User: The target is antibiotic biosynthesis monooxygenase.

Target sequence: MYIVMNELHVSPEKKKMLHQRFGKASTNMANVKGCLEFMFLSNEQDDKKEIVFTKWASKEDYQNWLSSESFAKAHRNSASSEEQKPTANANELHTYELIHHFQGE

Starting minibinder sequence: SLEDEAYAIFRAFMRKLQKMSPEDAIREFRRMRRGMSPEEAQAALEVMRELRYSVPPEGQRVLQQVIDDLRQ

The two are predicted to dock like this:
Amino acid sequence: MYIVMNELHVSPEKKKMLHQRFGKASTNMANVKGCLEFMFLSNEQDDKKEIVFTKWASKEDYQNWLSSESFAKAHRNSASSEEQKPTANANELHTYELIHHFQGE
Amino acid sequence: SLEDEAYAIFRAFMRKLQKMSPEDAIREFRRMRRGMSPEEAQAALEVMRELRYSVPPEGQRVLQQVIDDLRQ
Repeated sequence: MYIVMNELHVSPEKKKMLHQRFGKASTNMANVKGCLEFMFLSNEQDDKKEIVFTKWASKEDYQNWLSSESFAKAHRNSASSEEQKPTANANELHTYELIHHFQGE
Repeated sequence: SLEDEAYAIFRAFMRKLQKMSPEDAIREFRRMRRGMSPEEAQAALEVMRELRYSVPPEGQRVLQQVIDDLRQ
């Protein structure tokens, strides 16, 4: 299994809008082959930091998604969209191989 | 549309990064770049900038090179 954590640096005044938009993204990710989990996380200690967490059956499934229309569509904003790119250096994305996992009831 | 072509260019480039070295992918992109109109290059630039931060760091560095090529 493969985990991706994308830390977004966002202004606090835009968090409510982002939370609503990522609710839609969660629904869209349910249709993505190999995407097993999606979570959007708010940092309790730093109100400028959010994490987009995804869990994948394989690295290949994640890589296939990056080149898919589903990925492009999820990030696509028309020229008139309110969706904004992060400011310079506004995110850090890291990928992880899952070494040990326990799932509770 | 010009926007649809720009997203297709991004998707094709990401597929190349799965299959070949970053150097080879950039070389192939530069060949395609020579055939782009200014309007096509600008649309591709906007899409690459929009999506650059949503890929892993190694891909971000490669896409930055693509962005720089498109500005020229």

All structures and binding changes here are computational predictions, not observations.

With binder Pro56 to Val, is the design predicted to retain, exceed or fall short of the starting sequence's binding?

Model: It falls short in the prediction. Binder Pro56 sits in a loop and nestles against target Tyr62, Leu66, Leu93 and Thr95, while the valine design has no reliable placement. Valine is also nonpolar, so the proline ring may matter for its shape or its restraint on the backbone. The start remains the parent sequence, which changes only when a design improves on it.

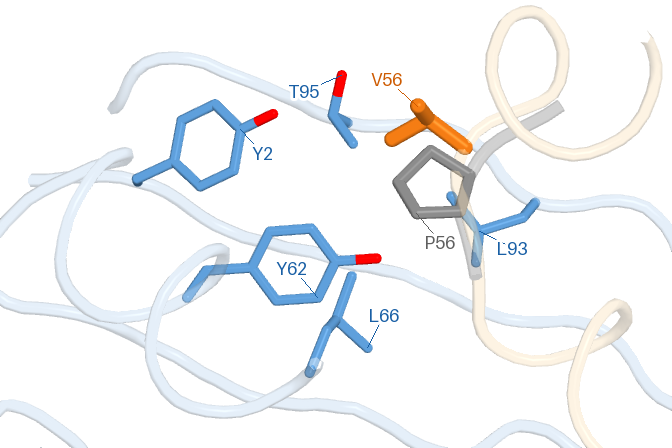
Binder Pro56 to Val near target Tyr62, Leu66, Leu93 and Thr95, with the old side chain gray, the new one orange and target residues blue. Only one of the repeated predictions is pictured each time, with dashes for its possible hydrogen bonds; some don't hold up in repeat predictions, and the text doesn't count them.

User: If the parent sequence acquires Asp4 to Phe, which way does predicted binding move?

Model: Downward, most likely. Asp4, in the binder's first helix, forms a salt bridge with target Arg76. The new contacts are uncertain, but an uncharged ring cannot supply that pairing, which plausibly explains the loss.

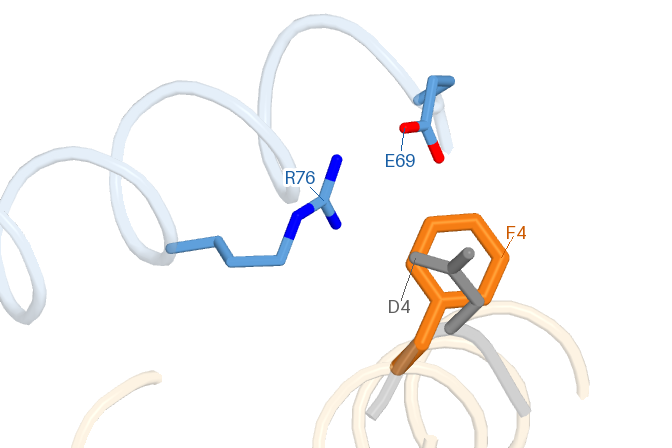
Binder Asp4 to Phe, with target Glu69 and Arg76.

User: Does combining Glu3 to Lys with Leu51 to Tyr enhance the binder's predicted binding?

Model: No, it greatly reduces predicted binding. Binder Glu3, in the first helix, only grazes target Arg76, while binder Leu51, in the third, rests against target Phe71 and His75. No dependable complex emerges for the pair. Lysine might repel the arginine and tyrosine might crowd the rings, but their effects cannot be separated.

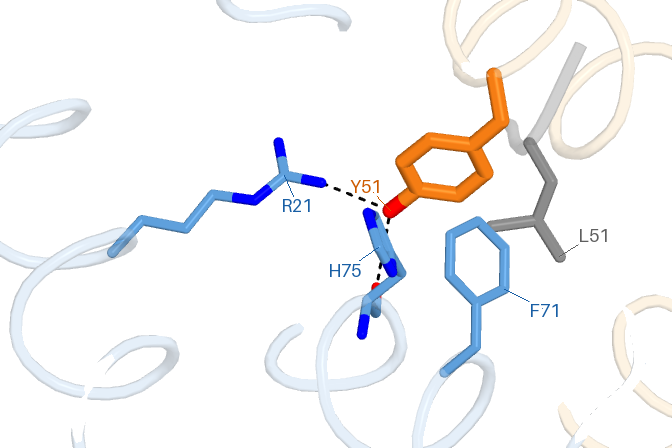
Binder Leu51 to Tyr, with target Arg21, Phe71 and His75.

User: Would swapping the parent sequence for a design with Tyr7 to Asn and Arg11 to Trp improve binding?

Model: No, a large setback is predicted. Both positions lie in the binder's first helix. Tyr7 lies against target Ala72 and Arg76, and binder Arg11 runs along target Ser67, Ser68 and Glu69, hydrogen bonding to the Ser67 backbone. The design cannot be placed with confidence. Losing the tyrosine's broad surface, the arginine's polar reach, or both could be responsible.

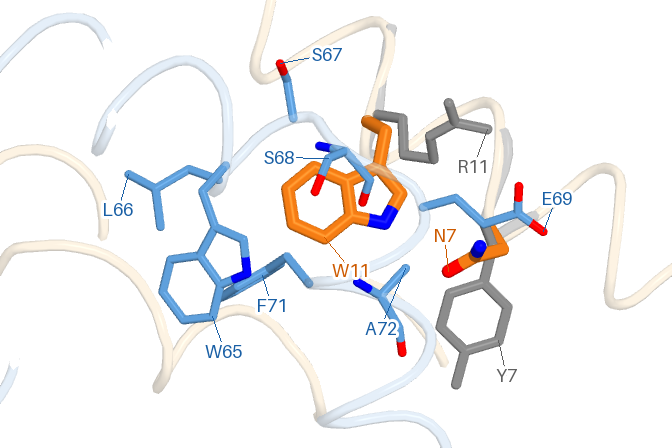
Binder Tyr7 to Asn and Arg11 to Trp, laid onto the parent sequence's pose near target Ser67, Ser68, Glu69 and Ala72.

User: If the binder carries Gln18 to Arg, does its binding get stronger?

Model: No, it is expected to weaken instead. Binder Gln18, late in the first helix, touches target Gln63 and hydrogen bonds to target Asn64 and Ser67. Where arginine would settle is unclear, though its greater length or positive charge may suit this spot poorly.

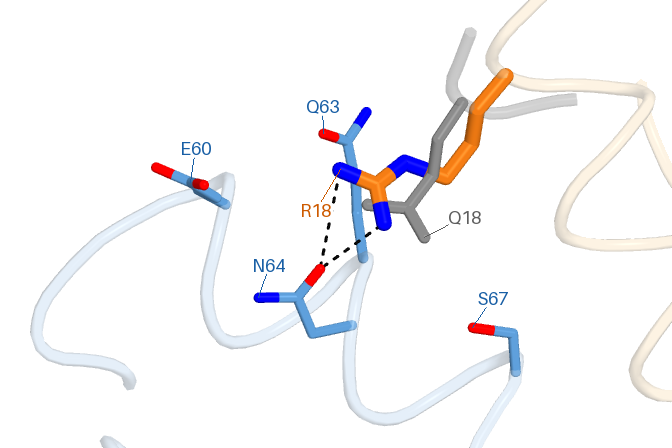
Binder Gln18 to Arg, with target Glu60, Gln63, Asn64 and Ser67.

User: Choose one label for binder Arg11 to Lys: beneficial, detrimental or neutral.

Model: Detrimental, as modelled. Lysine keeps the positive charge, yet yields no trustworthy bound structure. Charge alone therefore seems insufficient. Arginine's flat, branched tip may be what lets it both bond to the backbone of target Ser67 and lie along the neighboring residues.

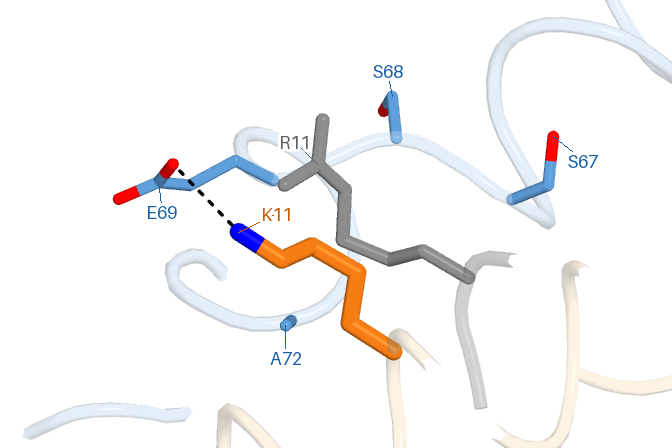
Binder Arg11 to Lys, with target Ser67, Ser68, Glu69 and Ala72.

User: Does a design with Phe10 to Leu retain, exceed or fall short of the parent sequence's binding?

Model: It is predicted to fall far short. Phe10, in the binder's first helix, presses against target Phe71, and the leucine design finds no convincing fit. Leucine is still hydrophobic, which suggests that this contact depends on the size and flat face of an aromatic ring.

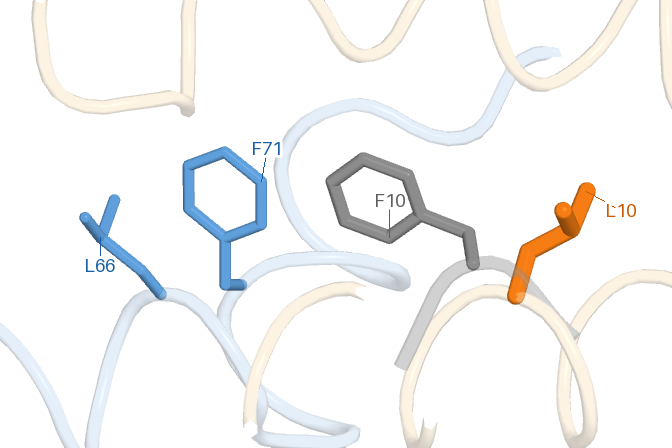
Binder Phe10 to Leu, overlaid on the parent sequence's pose beside target Leu66 and Phe71.

User: Suppose the parent sequence acquires Gln18 to Leu. Where does binding move?

Model: Probably nowhere; the prediction stays flat. Leucine keeps the contact with target Gln63 but gives up the hydrogen bonds to target Asn64 and Ser67. Those bonds may bring little net gain, as is common when water can satisfy the same groups. The parent sequence keeps its glutamine.

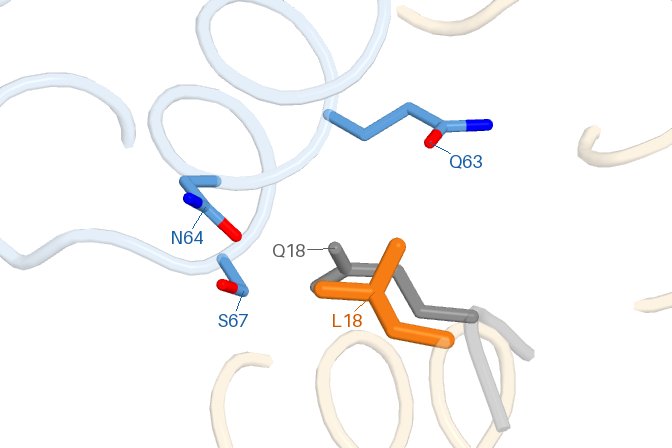
Binder Gln18 to Leu, with target Gln63, Asn64 and Ser67.

User: Does binder Arg11 to Asn enhance binding to the target?

Model: No, it reduces computed binding, and the bound arrangement is uncertain. Asparagine can donate hydrogen bonds, but it is probably too short to reproduce arginine's reach to the backbone of target Ser67 and along Ser68 and Glu69.

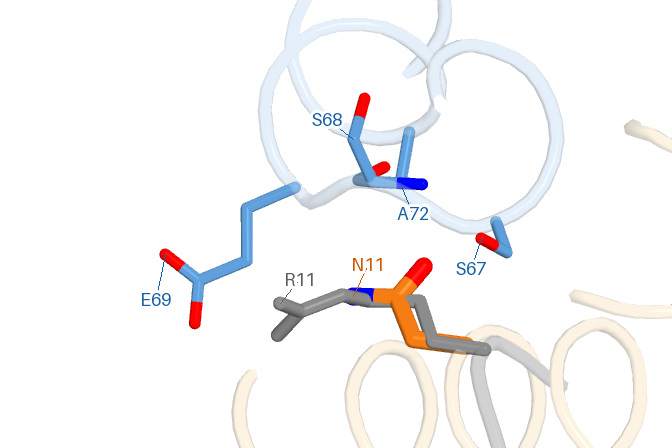
Binder Arg11 to Asn, with target Ser67, Ser68, Glu69 and Ala72.

User: Would a design with Arg11 to Phe be an improvement on the parent sequence?

Model: No, the prediction is a major setback. Phenylalanine's side chain has no charge and cannot donate arginine's hydrogen bond to target Ser67. Its contacts are unresolved, but a rigid, nonpolar ring seems a poor match for the target's polar stretch from Ser67 to Glu69.

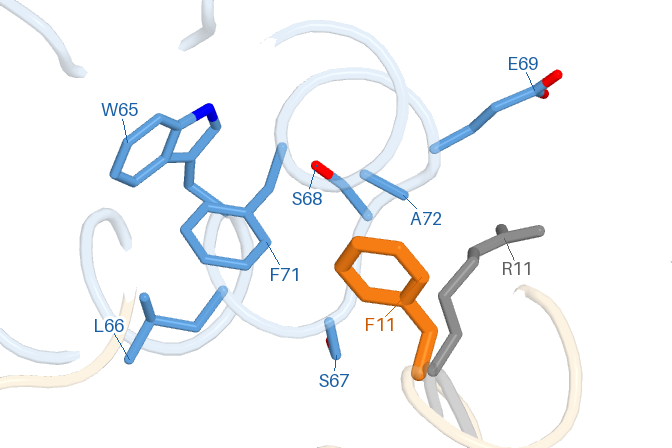
Binder Arg11 to Phe, superimposed on the parent sequence's pose near target Ser67, Ser68, Glu69 and Phe71.

User: With Val55 to Phe, would the binder hold the target more strongly?

Model: No, its modelled hold weakens. Val55, in the binder loop beside Pro56, leans on target Leu66. The larger ring gives no well-defined complex, perhaps because it overfills a space suited to a compact side chain.

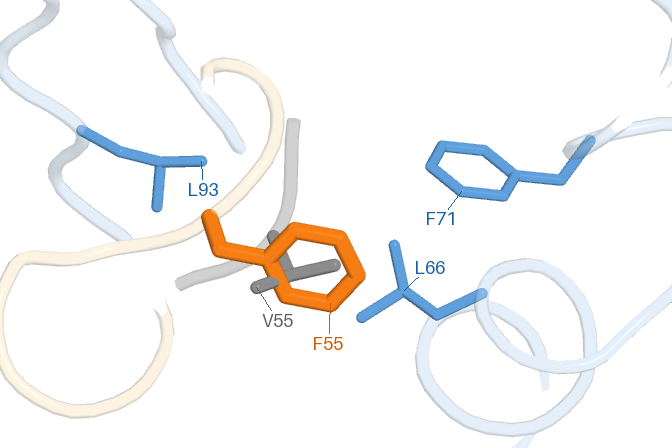
Binder Val55 to Phe, with target Leu66, Phe71 and Leu93.

User: Is binder Arg11 to His beneficial, detrimental or neutral?

Model: Strongly detrimental in the prediction, with no secure placement on the target. Histidine is shorter than arginine and mostly uncharged at neutral pH, so it may miss the backbone of target Ser67. Like phenylalanine, it costs more than lysine or asparagine, suggesting that rings fit badly here.

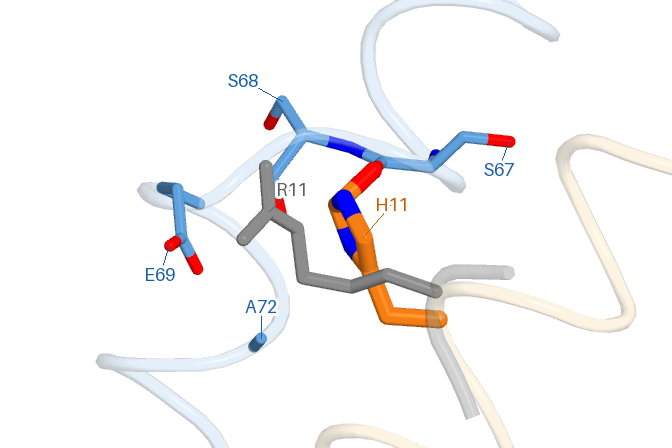
Binder Arg11 to His, with target Ser67, Ser68, Glu69 and Ala72.

User: Do Tyr7 to Met and Met14 to Gly together leave the binder matching, exceeding or falling short of the parent sequence?

Model: Falling far short in predicted binding. Along the binder's first helix, Tyr7 covers target Ala72 and Arg76, and binder Met14 meets target Leu66 and Ser67. The new contacts cannot be read reliably. Methionine lacks tyrosine's flat ring, and glycine removes a side chain and tends to loosen helices, so either replacement could contribute.

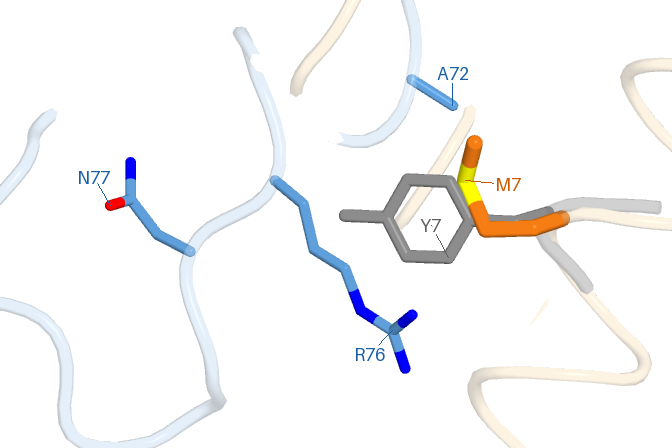
Binder Tyr7 to Met, laid onto the parent sequence's pose near target Ala72, Arg76 and Asn77.

User: If the parent sequence takes on Tyr53 to Asn, in which direction does binding go?

Model: Upward, according to the prediction. Binder Tyr53, in the loop after the third helix, rests on target Asn91 and hydrogen bonds to it through the binder backbone. Asparagine keeps the bond and loses the packing, so the contacts do not explain the gain. It may simply accommodate the loop's shape more easily. This design becomes the parent sequence.

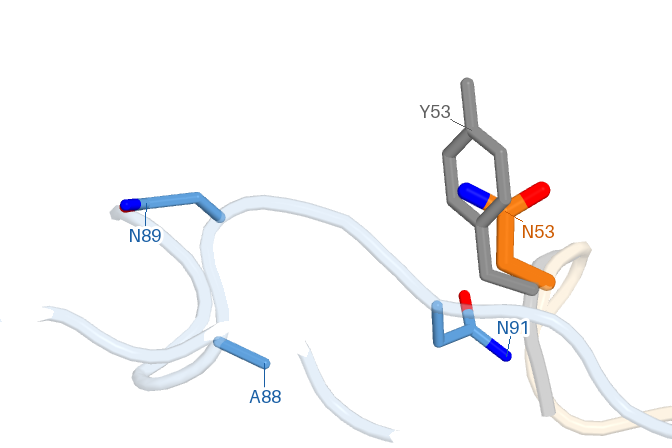
Binder Tyr53 to Asn, with target Ala88, Asn89 and Asn91.

User: Does binder Gln18 to Thr enhance binding to the target?

Model: No, computed binding is essentially unaltered. Like leucine, threonine stays against target Gln63 while dropping the hydrogen bonds to target Asn64 and Ser67, again suggesting that those bonds are dispensable. The replacement is not carried forward.

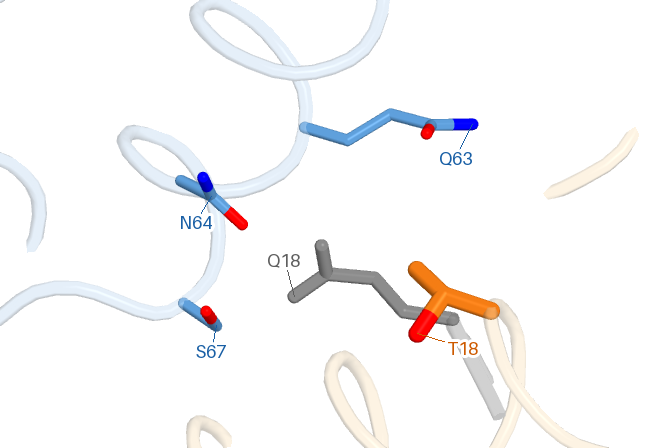
Binder Gln18 to Thr, with target Gln63, Asn64 and Ser67.

User: Would trading the parent sequence for a design with Gly59 to Arg improve binding?

Model: Yes, an improvement is predicted. Gly59, in the binder's fourth helix, makes no lasting contact with the target, whereas arginine reaches target Leu66. The nonpolar stem of arginine can lie against a leucine while its charged tip stays in water, and replacing glycine may also steady the helix. Arg59 joins Asn53 in the parent sequence.

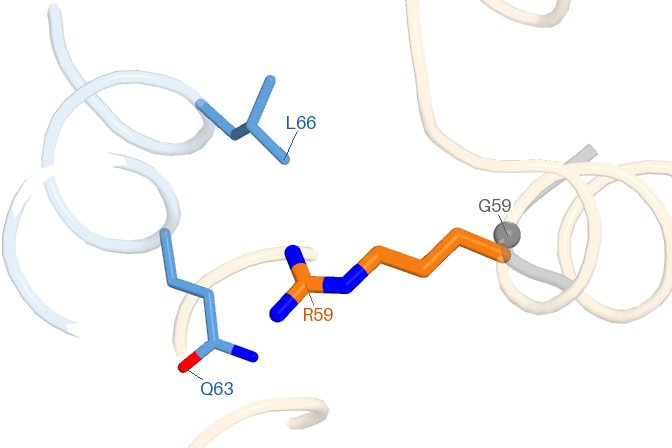
Binder Gly59 to Arg, with target Gln63 and Leu66.

User: If the binder carries both Gln18 to Asn and Glu50 to His, does its binding get stronger?

Model: Yes, it is expected to strengthen. In the parent sequence, binder Gln18 touches target Gln63 and hydrogen bonds to target Asn64. The shorter asparagine still touches Gln63 and bonds to that residue's backbone instead. In the binder's third helix, Glu50 only brushes target His75 and Arg76, while histidine gains a hydrogen bond to the His75 backbone. Backbone groups move less than side chains and may make steadier partners, but neither replacement can be credited alone. Both enter the parent sequence.

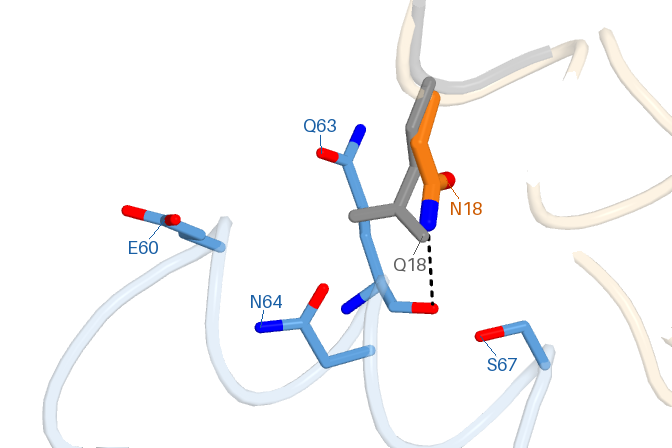
Binder Gln18 to Asn, with target Glu60, Gln63, Asn64 and Ser67.

User: Which label fits binder Glu3 to Gly with Arg15 to Glu: beneficial, detrimental or neutral?

Model: Detrimental, by a wide predicted margin. Both sit in the binder's first helix, where Glu3 now lies against target Arg76 and forms a salt bridge with it, and binder Arg15 just skims target Ser67. The design has no clear bound position. Glycine forfeits the salt bridge and may fray the helix, while the charge reversal could disturb its surroundings, so the cause remains open.

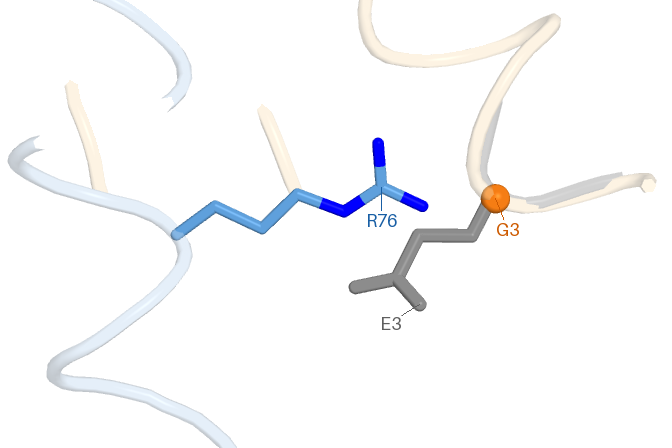
Binder Glu3 to Gly, overlaid on the parent sequence's pose beside target Arg76.

User: Does binder Arg11 to Asp retain, exceed or fall short of the parent sequence's binding?

Model: It falls far short, as modelled. Arginine here spans target Ser67, Ser68, Glu69 and Ala72 and hydrogen bonds to the Ser67 backbone. Aspartate touches only Ser67 and loses the bond. It is probably too short, and its negative charge may be unwelcome near target Glu69.

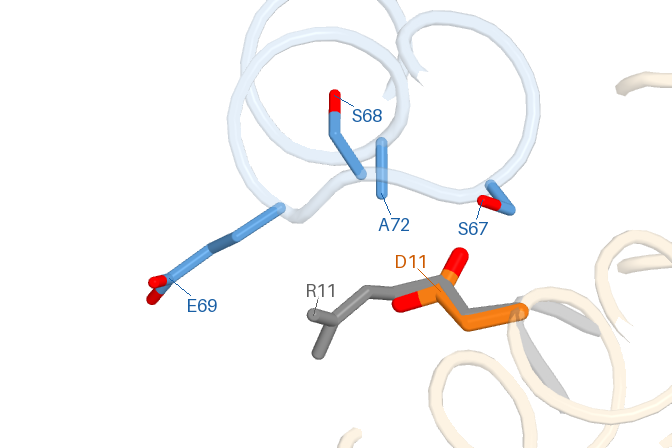
Binder Arg11 to Asp, with target Ser67, Ser68, Glu69 and Ala72.

User: Which design is best overall, and what does this target want from a binder?

Model: The best design carries Gln18 to Asn, Glu50 to His, Tyr53 to Asn and Gly59 to Arg. It is predicted to bind far better than the start, with a confidently modelled interface.

Final sequence: SLEDEAYAIFRAFMRKLNKMSPEDAIREFRRMRRGMSPEEAQAALEVMRHLRNSVPPERQRVLQQVIDDLRQ

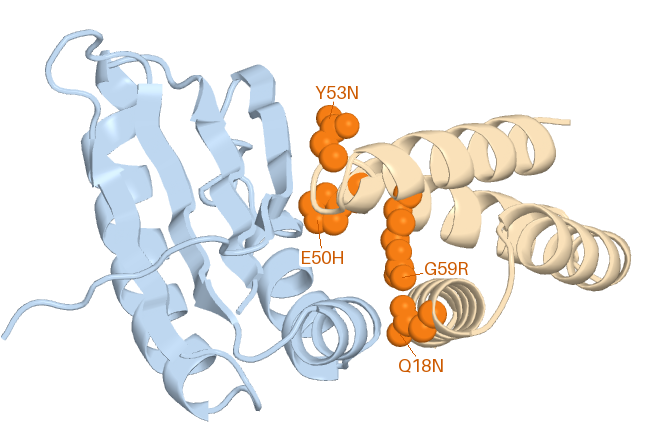
The whole final complex, with the target pale blue, the binder pale orange and the side chains that differ from the start as orange spheres.

The predictions favor a first helix with an aromatic ring at binder position 10 against target Phe71 and arginine at position 11 along the stretch beginning at target Ser67, where even lysine falls short. They also favor acidic side chains facing target Arg76, most clearly Asp4 and probably Glu3. Binder Tyr7, Met14 and Leu51 supply packing that looks worth keeping, though each is replaced only alongside another change.

In the binder loop, the favored arrangement has Pro56 against target Tyr62, Leu66, Leu93 and Thr95, a compact Val55, Ser54 bonding to target His75, and asparagine at position 53, whose backbone bonds to target Asn91. Predicted binding also gains from binder Arg59 reaching target Leu66, and from binder Asn18 and His50, taken together, which bond to the target backbone.

The predictions argue against rings or a negative charge at binder position 11, leucine at 10, arginine at 18, phenylalanine at 4 or 55, and valine at 56.